Student: The target is uracil phosphoribosyltransferase from Candidatus Uhrbacteria: MSITVSQHPIVRTALTHLRDKKTTPEVFRRELHRLSQVLAVDATQHLVIDGYSVQTPLAKAPGFELSGQQALIPIMRAGSGMLAAFLGFLPNAYVWHMTMSRNEETLEPEFHGSKVPAKIAPNIDTCFILDPMLATGGSACLAIDYVKKAGAERIVFVGVLGAPEGAARLQNAHPDVPIIIGAMDERLNEHGYIMPGLGDAGDRLFPTT

The starting antibody Fv, numbered sequentially along its heavy (H:) and light (L:) chains, is: VH: QVQLQESGPGLVKPSETLSLTCTVSGFSVSSYNIHWVRQAPGKGLEWLGVIASSGTTRYNTPFTSRLTISVDTSKNQFSLKLSSVTAADTAVYYCAREDLLAFDHWGQGTLVTVSS VL: EIVLTQSPDFQSVTPKEKVTITCRASQSVYRILHWYQQKPDQSPKLLIKHASTLQSGIPSRFSGSGSGTDFTLTINSLEAEDAATYYCQQSFKLLPTFGQGTKLEIK

Predicted complex (target, then binder):
Amino acid sequence: MSITVSQHPIVRTALTHLRDKKTTPEVFRRELHRLSQVLAVDATQHLVIDGYSVQTPLAKAPGFELSGQQALIPIMRAGSGMLAAFLGFLPNAYVWHMTMSRNEETLEPEFHGSKVPAKIAPNIDTCFILDPMLATGGSACLAIDYVKKAGAERIVFVGVLGAPEGAARLQNAHPDVPIIIGAMDERLNEHGYIMPGLGDAGDRLFPTT
Amino acid sequence: QVQLQESGPGLVKPSETLSLTCTVSGFSVSSYNIHWVRQAPGKGLEWLGVIASSGTTRYNTPFTSRLTISVDTSKNQFSLKLSSVTAADTAVYYCAREDLLAFDHWGQGTLVTVSS
Amino acid sequence: EIVLTQSPDFQSVTPKEKVTITCRASQSVYRILHWYQQKPDQSPKLLIKHASTLQSGIPSRFSGSGSGTDFTLTINSLEAEDAATYYCQQSFKLLPTFGQGTKLEIK
């Protein structure tokens, strides 16, 4: 109910390419986009619609529109790799980048800034938090706390991989937030990396060496 | 050294409020979740509720109308209050610290008997 | 609610023998399952966290295995002080739940 692990063949096959250490950054970006498109379908099932009447060339029919506006909140850097897929479904969404890093000695997140407004307008119906890696759950929990403090009512988390430790932490801290991930991996290692994982998603998307 | 210690009255009359304190040392009350668990004589462990490091509480379903868990950070104390008690509430009451989803340290427990 | 069912409820065992206790979850808890030991008139003590990780200070004769819905606690060479009740517990999903317990006694 609160955690959805995709069983879609496109997610499973694209993820295999993301895992492969030989996959180039170009292929990694392309496969992440493909995988994210399928996850966006799952995530957008949480959207709310309103009814209205529409006139066809022949008759009036019942129609629907999305309730209010939506926001996409990628956790940088890796979350930006999922953003284009979501914008394909929600082209008018606000995009509020959130910047965090993980202290590699403590494994705790450090907040560095965000474009999330201090108070989210009441017409923003749903916020999607995008982070490929639900590892310790610390960054996800911090992001959701921040967005809730700003007044968001409906929040959905979307990731590519989760570890059971981080998924449990997030689910226990925010049971009202649906979690959609491409796979649940075995565990975290001693350094807080998802095992078997895919390495560092940010570095594989955006190499600096 | 991490320590937790429950305290409170050993005897409570039916229909009154059971009130317990968990005093902690050796860790920051703001960094860990604290759980309350009870065990009726000869029975298994029953989870009652949690207060998260953020101050947010969650209670087991049968207790939502009767249970209050709180914290006083200046005293390093957690409190449990259970109202409208009956003989079914007779148990040993434990507080426990959660670390990485496991309850890694427990208090000694305190027996509370509900009897007229 | 995730129900944890332990087997057996009770076992009388001879020192030096290998003891196996099982825990079955009503739905997957992945590896977020823990084992506690409770000796008479004492509080529970964490033995194994996250299915297989031995808590600091716990003797190496204790080990845990499993994932998903099926878990096992093993005592490889039972000692007299291991007479106790053993509980599994999941914290993958609120609300945390405990198994009904397995009591070990020495023959």

Tutor: All structures and binding outcomes here are computed predictions, not measurements.

Student: Is the L:p.Ser91Leu mutant a tighter or a looser binder than the start?

Tutor: Tighter, by prediction, so it becomes the reference, the design that further swaps build on. Serine and leucine at this CDR-L3 position both hydrogen-bond to target Asn172 through their backbone, so the contacts don't explain the gain.

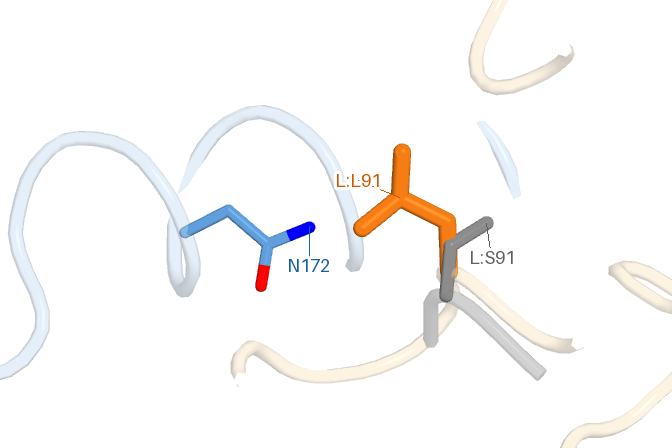
L:p.Ser91Leu beside target Asn172, with the old side chain gray, the new one orange and the target blue. These views use one predicted model apiece and draw its polar contacts as dashes; the text counts only contacts that most of the models share.

Student: What happens to affinity with H:p.Ala52Tyr?

Tutor: Predicted affinity holds about steady, and the reference stays. Alanine in CDR-H2 has no consistent partner, whereas tyrosine reaches a target helix, resting against Ala173 and hydrogen-bonding to the backbone of Asn172. Extra contacts need not bring a benefit.

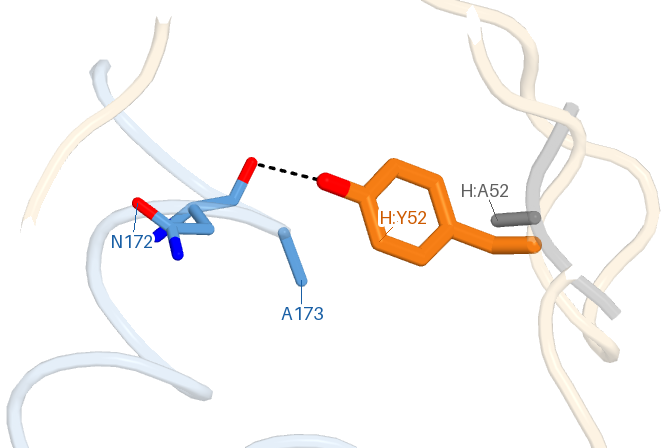
H:p.Ala52Tyr with target Asn172 and Ala173.

Student: Does L:p.Arg31Lys/L:p.Lys93Tyr help, hurt or do neither?

Tutor: It hurts predicted binding badly. L:Arg31 in CDR-L1 forms a salt bridge with target Glu165 and lies against target Arg187, while L:Lys93 in CDR-L3 meets target Gln171. The mutant cannot be placed reliably on the target, and neither swap can be blamed alone.

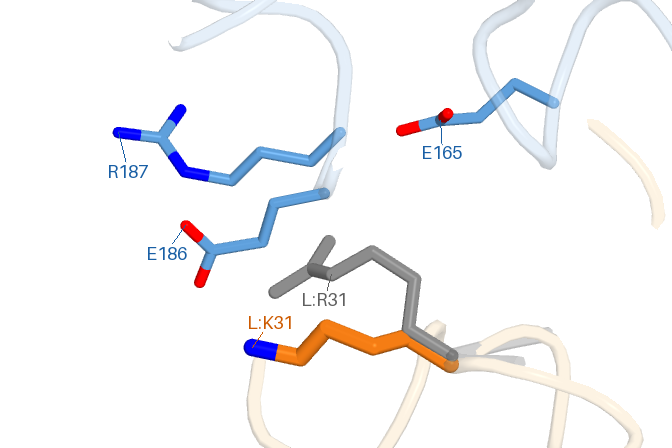
L:p.Arg31Lys with target Glu165, Glu186 and Arg187.

Student: Is H:p.Arg58Phe tighter or looser than the reference?

Tutor: Tighter in the model, and it is carried forward. Arginine in CDR-H2 touches Pro175 in a target loop and hydrogen-bonds to the backbone of target Asn172. Phenylalanine keeps only the proline contact. An aromatic face probably suits that nonpolar ring better than a flexible, charged side chain does.

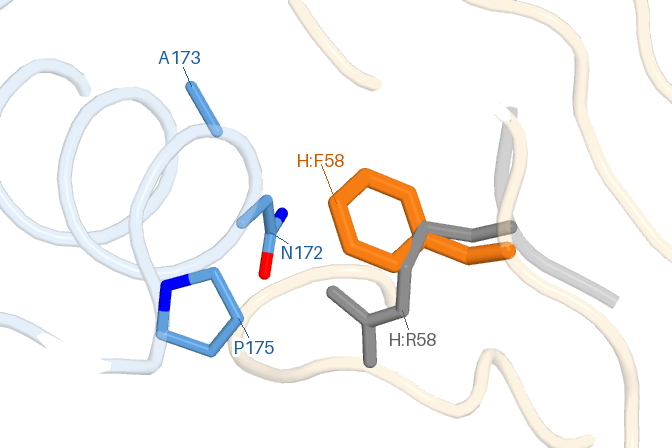
H:p.Arg58Phe with target Asn172, Ala173 and Pro175.

Student: How does affinity respond to L:p.Phe92Arg?

Tutor: Computed affinity falls sharply. L:Phe92 in CDR-L3 nestles against target Ile3, Ala168 and Met184, and its backbone hydrogen-bonds to target Gln171. Arginine only grazes target Ala168, Gln171 and Asn172. L:Lys93 also loses target Gln171, although H:Leu101 gains target Arg169. This hydrophobic patch seems to need a nonpolar partner.

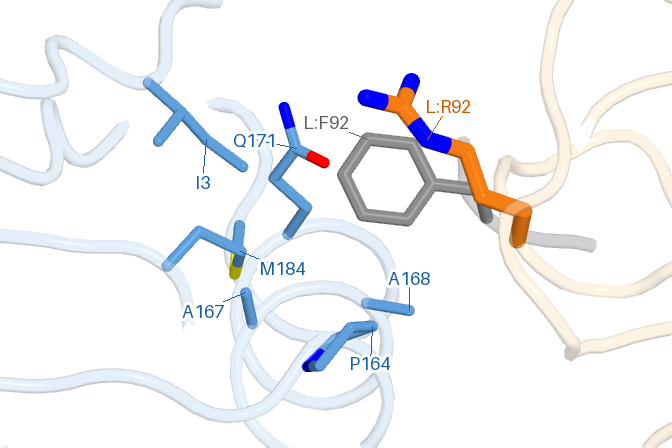
L:p.Phe92Arg with target Ile3, Ala168, Gln171 and Met184.

Student: How would you rate H:p.Phe58Tyr/L:p.Arg31Phe?

Tutor: About neutral in the prediction, so neither swap is kept. H:Tyr58 retains target Pro175 and adds a hydrogen bond to the backbone of target Ala173. L:Phe31 keeps arginine's contact with target Arg187 and adds target Pro164 and Glu165, but L:Ile32 loses that glutamate. The swaps may each matter little, or they may cancel.

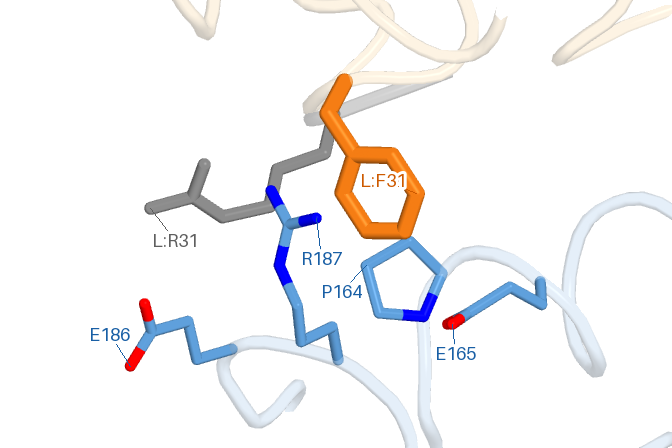
L:p.Arg31Phe with target Pro164, Glu165 and Arg187.

Student: Does L:p.Phe92Asp bind more tightly or more loosely?

Tutor: Far more loosely, by prediction. No dependable bound arrangement emerges. Aspartate replaces the ring covering target Ile3, Ala168 and Met184 with a short, charged group that is probably costly to bury there.

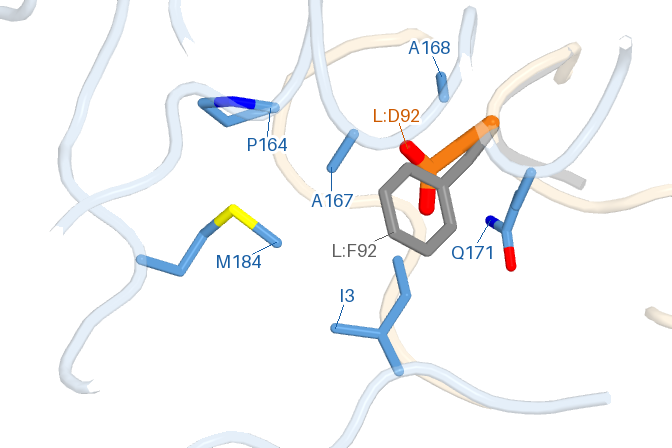
L:p.Phe92Asp overlaid on the reference pose, with target Ile3, Ala168 and Met184.

Student: What does L:p.Leu94Asp do to affinity?

Tutor: Modelled affinity drops steeply. L:Leu94 in CDR-L3 both leans on target Asn172 and hydrogen-bonds to it through the binder's backbone. Aspartate hardly reaches that residue, suggesting that leucine's packing holds the backbone in place for the bond.

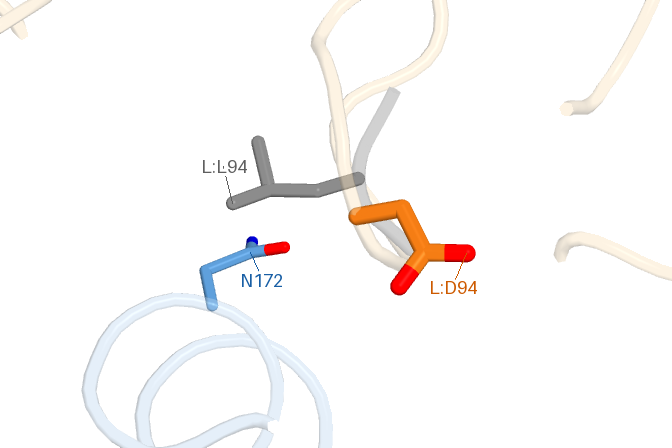
L:p.Leu94Asp with target Asn172.

Student: Is H:p.Ala52Tyr/H:p.Leu101Thr helpful, harmful or neutral?

Tutor: Helpful to predicted binding, and both swaps join the reference. H:Tyr52 settles against target Asn172 and Ala173, where alanine had no lasting contact. In CDR-H3, H:Thr101 only brushes target Glu165 and Ala168, which leucine pressed against. Meanwhile H:Leu100 gains target Glu165 and Arg169, and L:Arg31 gains target Pro164.

The smaller threonine may let its neighbor approach the helix. Tyrosine alone was neutral in an earlier reference, but threonine is not tested alone, so the credit belongs to the pair.

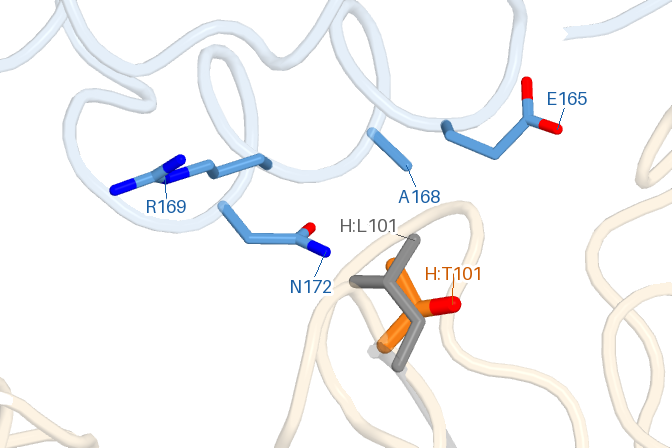
H:p.Leu101Thr with target Glu165, Ala168 and Arg169.

Student: Is L:p.Leu94Ser tighter or looser than that reference?

Tutor: Looser, as modelled. Leucine's packing and backbone hydrogen bond with target Asn172 give way to a glancing touch. Serine is uncharged, so aspartate's earlier setback probably reflects lost nonpolar bulk as well as charge. A new contact between L:Leu91 and target Asn172 does not make up the difference.

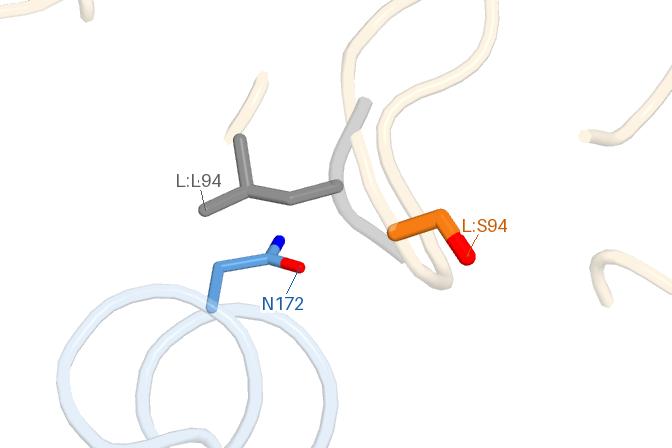
L:p.Leu94Ser with target Asn172.

Student: Where does affinity go with L:p.Tyr30Val/L:p.Ile32Trp?

Tutor: It is predicted to fall a long way. In CDR-L1, L:Tyr30 covers target Pro164 and Met184, and L:Ile32 fits against target Pro164, Glu165 and Ala168. The mutant has no trustworthy placement. Valine may leave a gap and tryptophan may crowd the helix, but their effects cannot be separated.

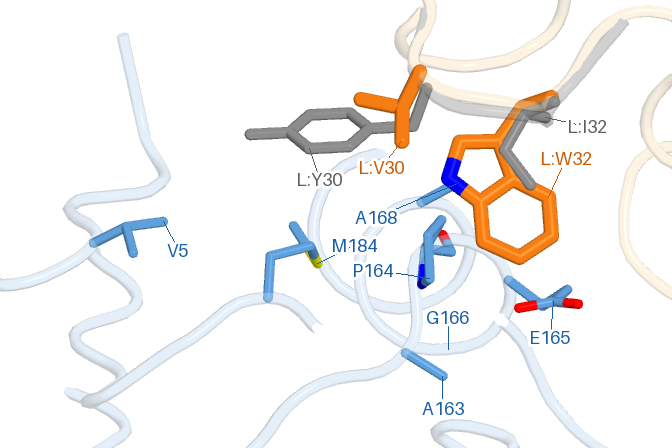
L:p.Tyr30Val/L:p.Ile32Trp overlaid on the reference pose, with target Pro164, Glu165, Ala168 and Met184.

Student: What is your rating for H:p.Ser54His?

Tutor: Roughly neutral by computation, so serine stays. Serine in CDR-H2 just skims target Asp145, while histidine lies against both target Asp145 and Ala173. The added contact may only repay the cost of stripping water from polar groups.

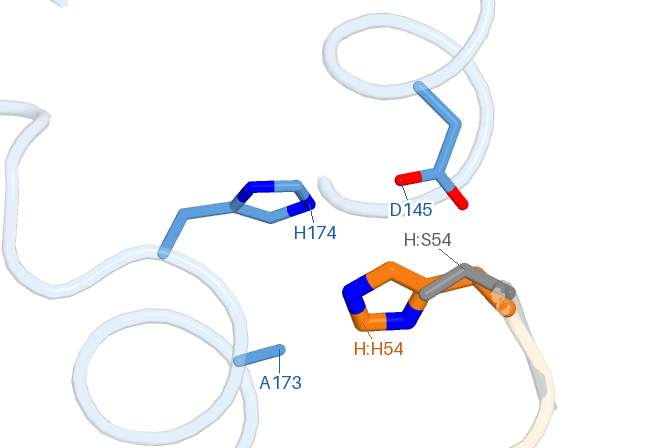
H:p.Ser54His with target Asp145, Ala173 and His174.

Student: Tighter or looser with L:p.Phe92Asn?

Tutor: Much looser in the prediction, with no convincing bound structure. Asparagine has no charge, yet fares badly like arginine and aspartate. The likely common cause is removal of the large hydrophobic ring from target Ile3, Ala168 and Met184.

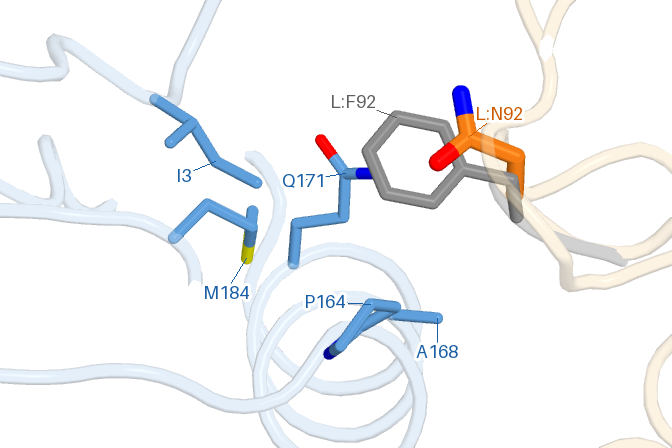
L:p.Phe92Asn overlaid on the reference pose, with target Ile3, Ala168 and Met184.

Student: What happens to affinity when H:p.Phe58Ile/L:p.Tyr30Val is introduced?

Tutor: Expected affinity falls. H:Ile58 gives up target Pro175 and only flanks target Asn172. L:Val30 keeps target Pro164 but loses target Met184, which L:Phe92 also loses, and L:Lys93 parts from target Gln171. The salt bridge of L:Arg31 moves from target Glu165 to Glu186, and H:Leu100 gains target Thr136. The branched side chains may lack the rings' reach, though either swap could be responsible.

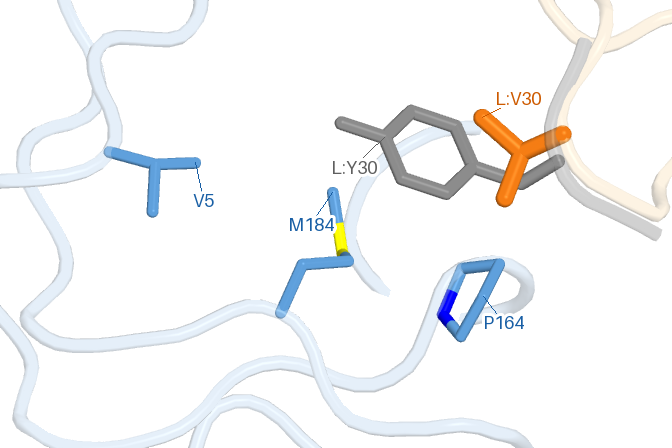
L:p.Tyr30Val with target Val5, Pro164 and Met184.

Student: Does H:p.Phe58Ser/H:p.Leu100Tyr help, hurt or leave things level?

Tutor: It hurts greatly in the model. H:Ser58 loses target Pro175 and finds no stable replacement. H:Tyr100 meets Thr136 in a target loop instead of leucine's helical partners, Glu165 and Arg169. L:Leu91 picks up target Asn172, but two heavy-chain footholds are gone, and either loss might drive the decline.

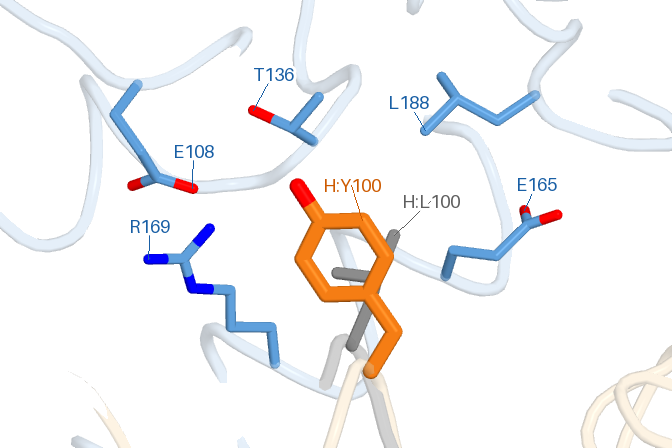
H:p.Leu100Tyr with target Thr136, Glu165 and Arg169.

Student: Is H:p.Thr101Phe/L:p.Lys93Leu a tighter or a looser binder?

Tutor: Far looser, by prediction, and its position on the target is uncertain. In the reference, H:Thr101 lightly touches target Glu165 and Ala168, and L:Lys93 rests on target Gln171. Phenylalanine might crowd the helix, or the lysine might be missed; the pair cannot tell us which.

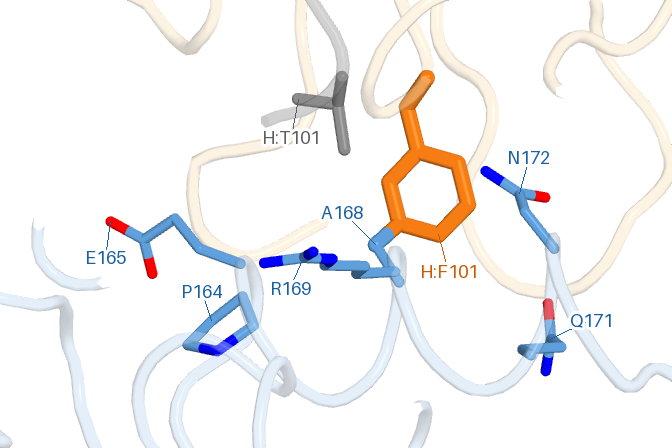
H:p.Thr101Phe with target Glu165, Ala168 and Arg169.

Student: Which design comes out best overall?

Tutor: The one carrying H:p.Ala52Tyr/H:p.Arg58Phe/H:p.Leu101Thr/L:p.Ser91Leu. It has a confidently modelled interface and is predicted to bind far better than the start: VH: QVQLQESGPGLVKPSETLSLTCTVSGFSVSSYNIHWVRQAPGKGLEWLGVIYSSGTTFYNTPFTSRLTISVDTSKNQFSLKLSSVTAADTAVYYCAREDLTAFDHWGQGTLVTVSS VL: EIVLTQSPDFQSVTPKEKVTITCRASQSVYRILHWYQQKPDQSPKLLIKHASTLQSGIPSRFSGSGSGTDFTLTINSLEAEDAATYYCQQLFKLLPTFGQGTKLEIK

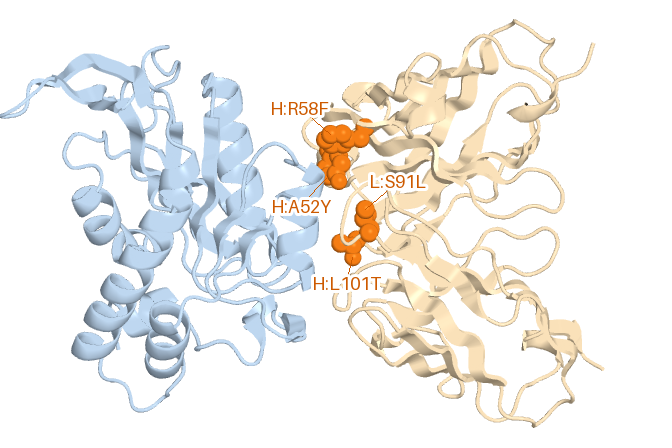
The whole final complex, with the target pale blue, the binder pale orange and side chains that differ from the start as orange spheres.

Student: What does this target want from a binder?

Tutor: The predictions favor largely nonpolar packing along and beside the target helix running from Pro164 to Ala173. The clearest cases are L:Phe92, a hydrophobic ring over target Ile3, Ala168 and Met184, and L:Leu94 against target Asn172. Backbone hydrogen bonds from L:Leu91, L:Phe92 and L:Leu94 engage target Gln171 and Asn172. Leucine is preferred to serine at L:91, and an aromatic ring at H:58 suits target Pro175.

With less certainty, since the evidence comes from paired swaps, they favor H:Tyr52 together with a small H:Thr101, and keeping H:Leu100 against target Glu165 and Arg169. The same goes for L:Tyr30 and L:Ile32 around target Pro164, and L:Lys93 on target Gln171. L:Arg31 bridges to target Glu165, though phenylalanine is tolerated there in one pair.

They argue against polar or charged replacements at L:92 and small polar or acidic ones at L:94. More tentatively, they disfavor shrinking the rings at H:58 and L:30, or putting bulky aromatics at L:32, H:100 and H:101.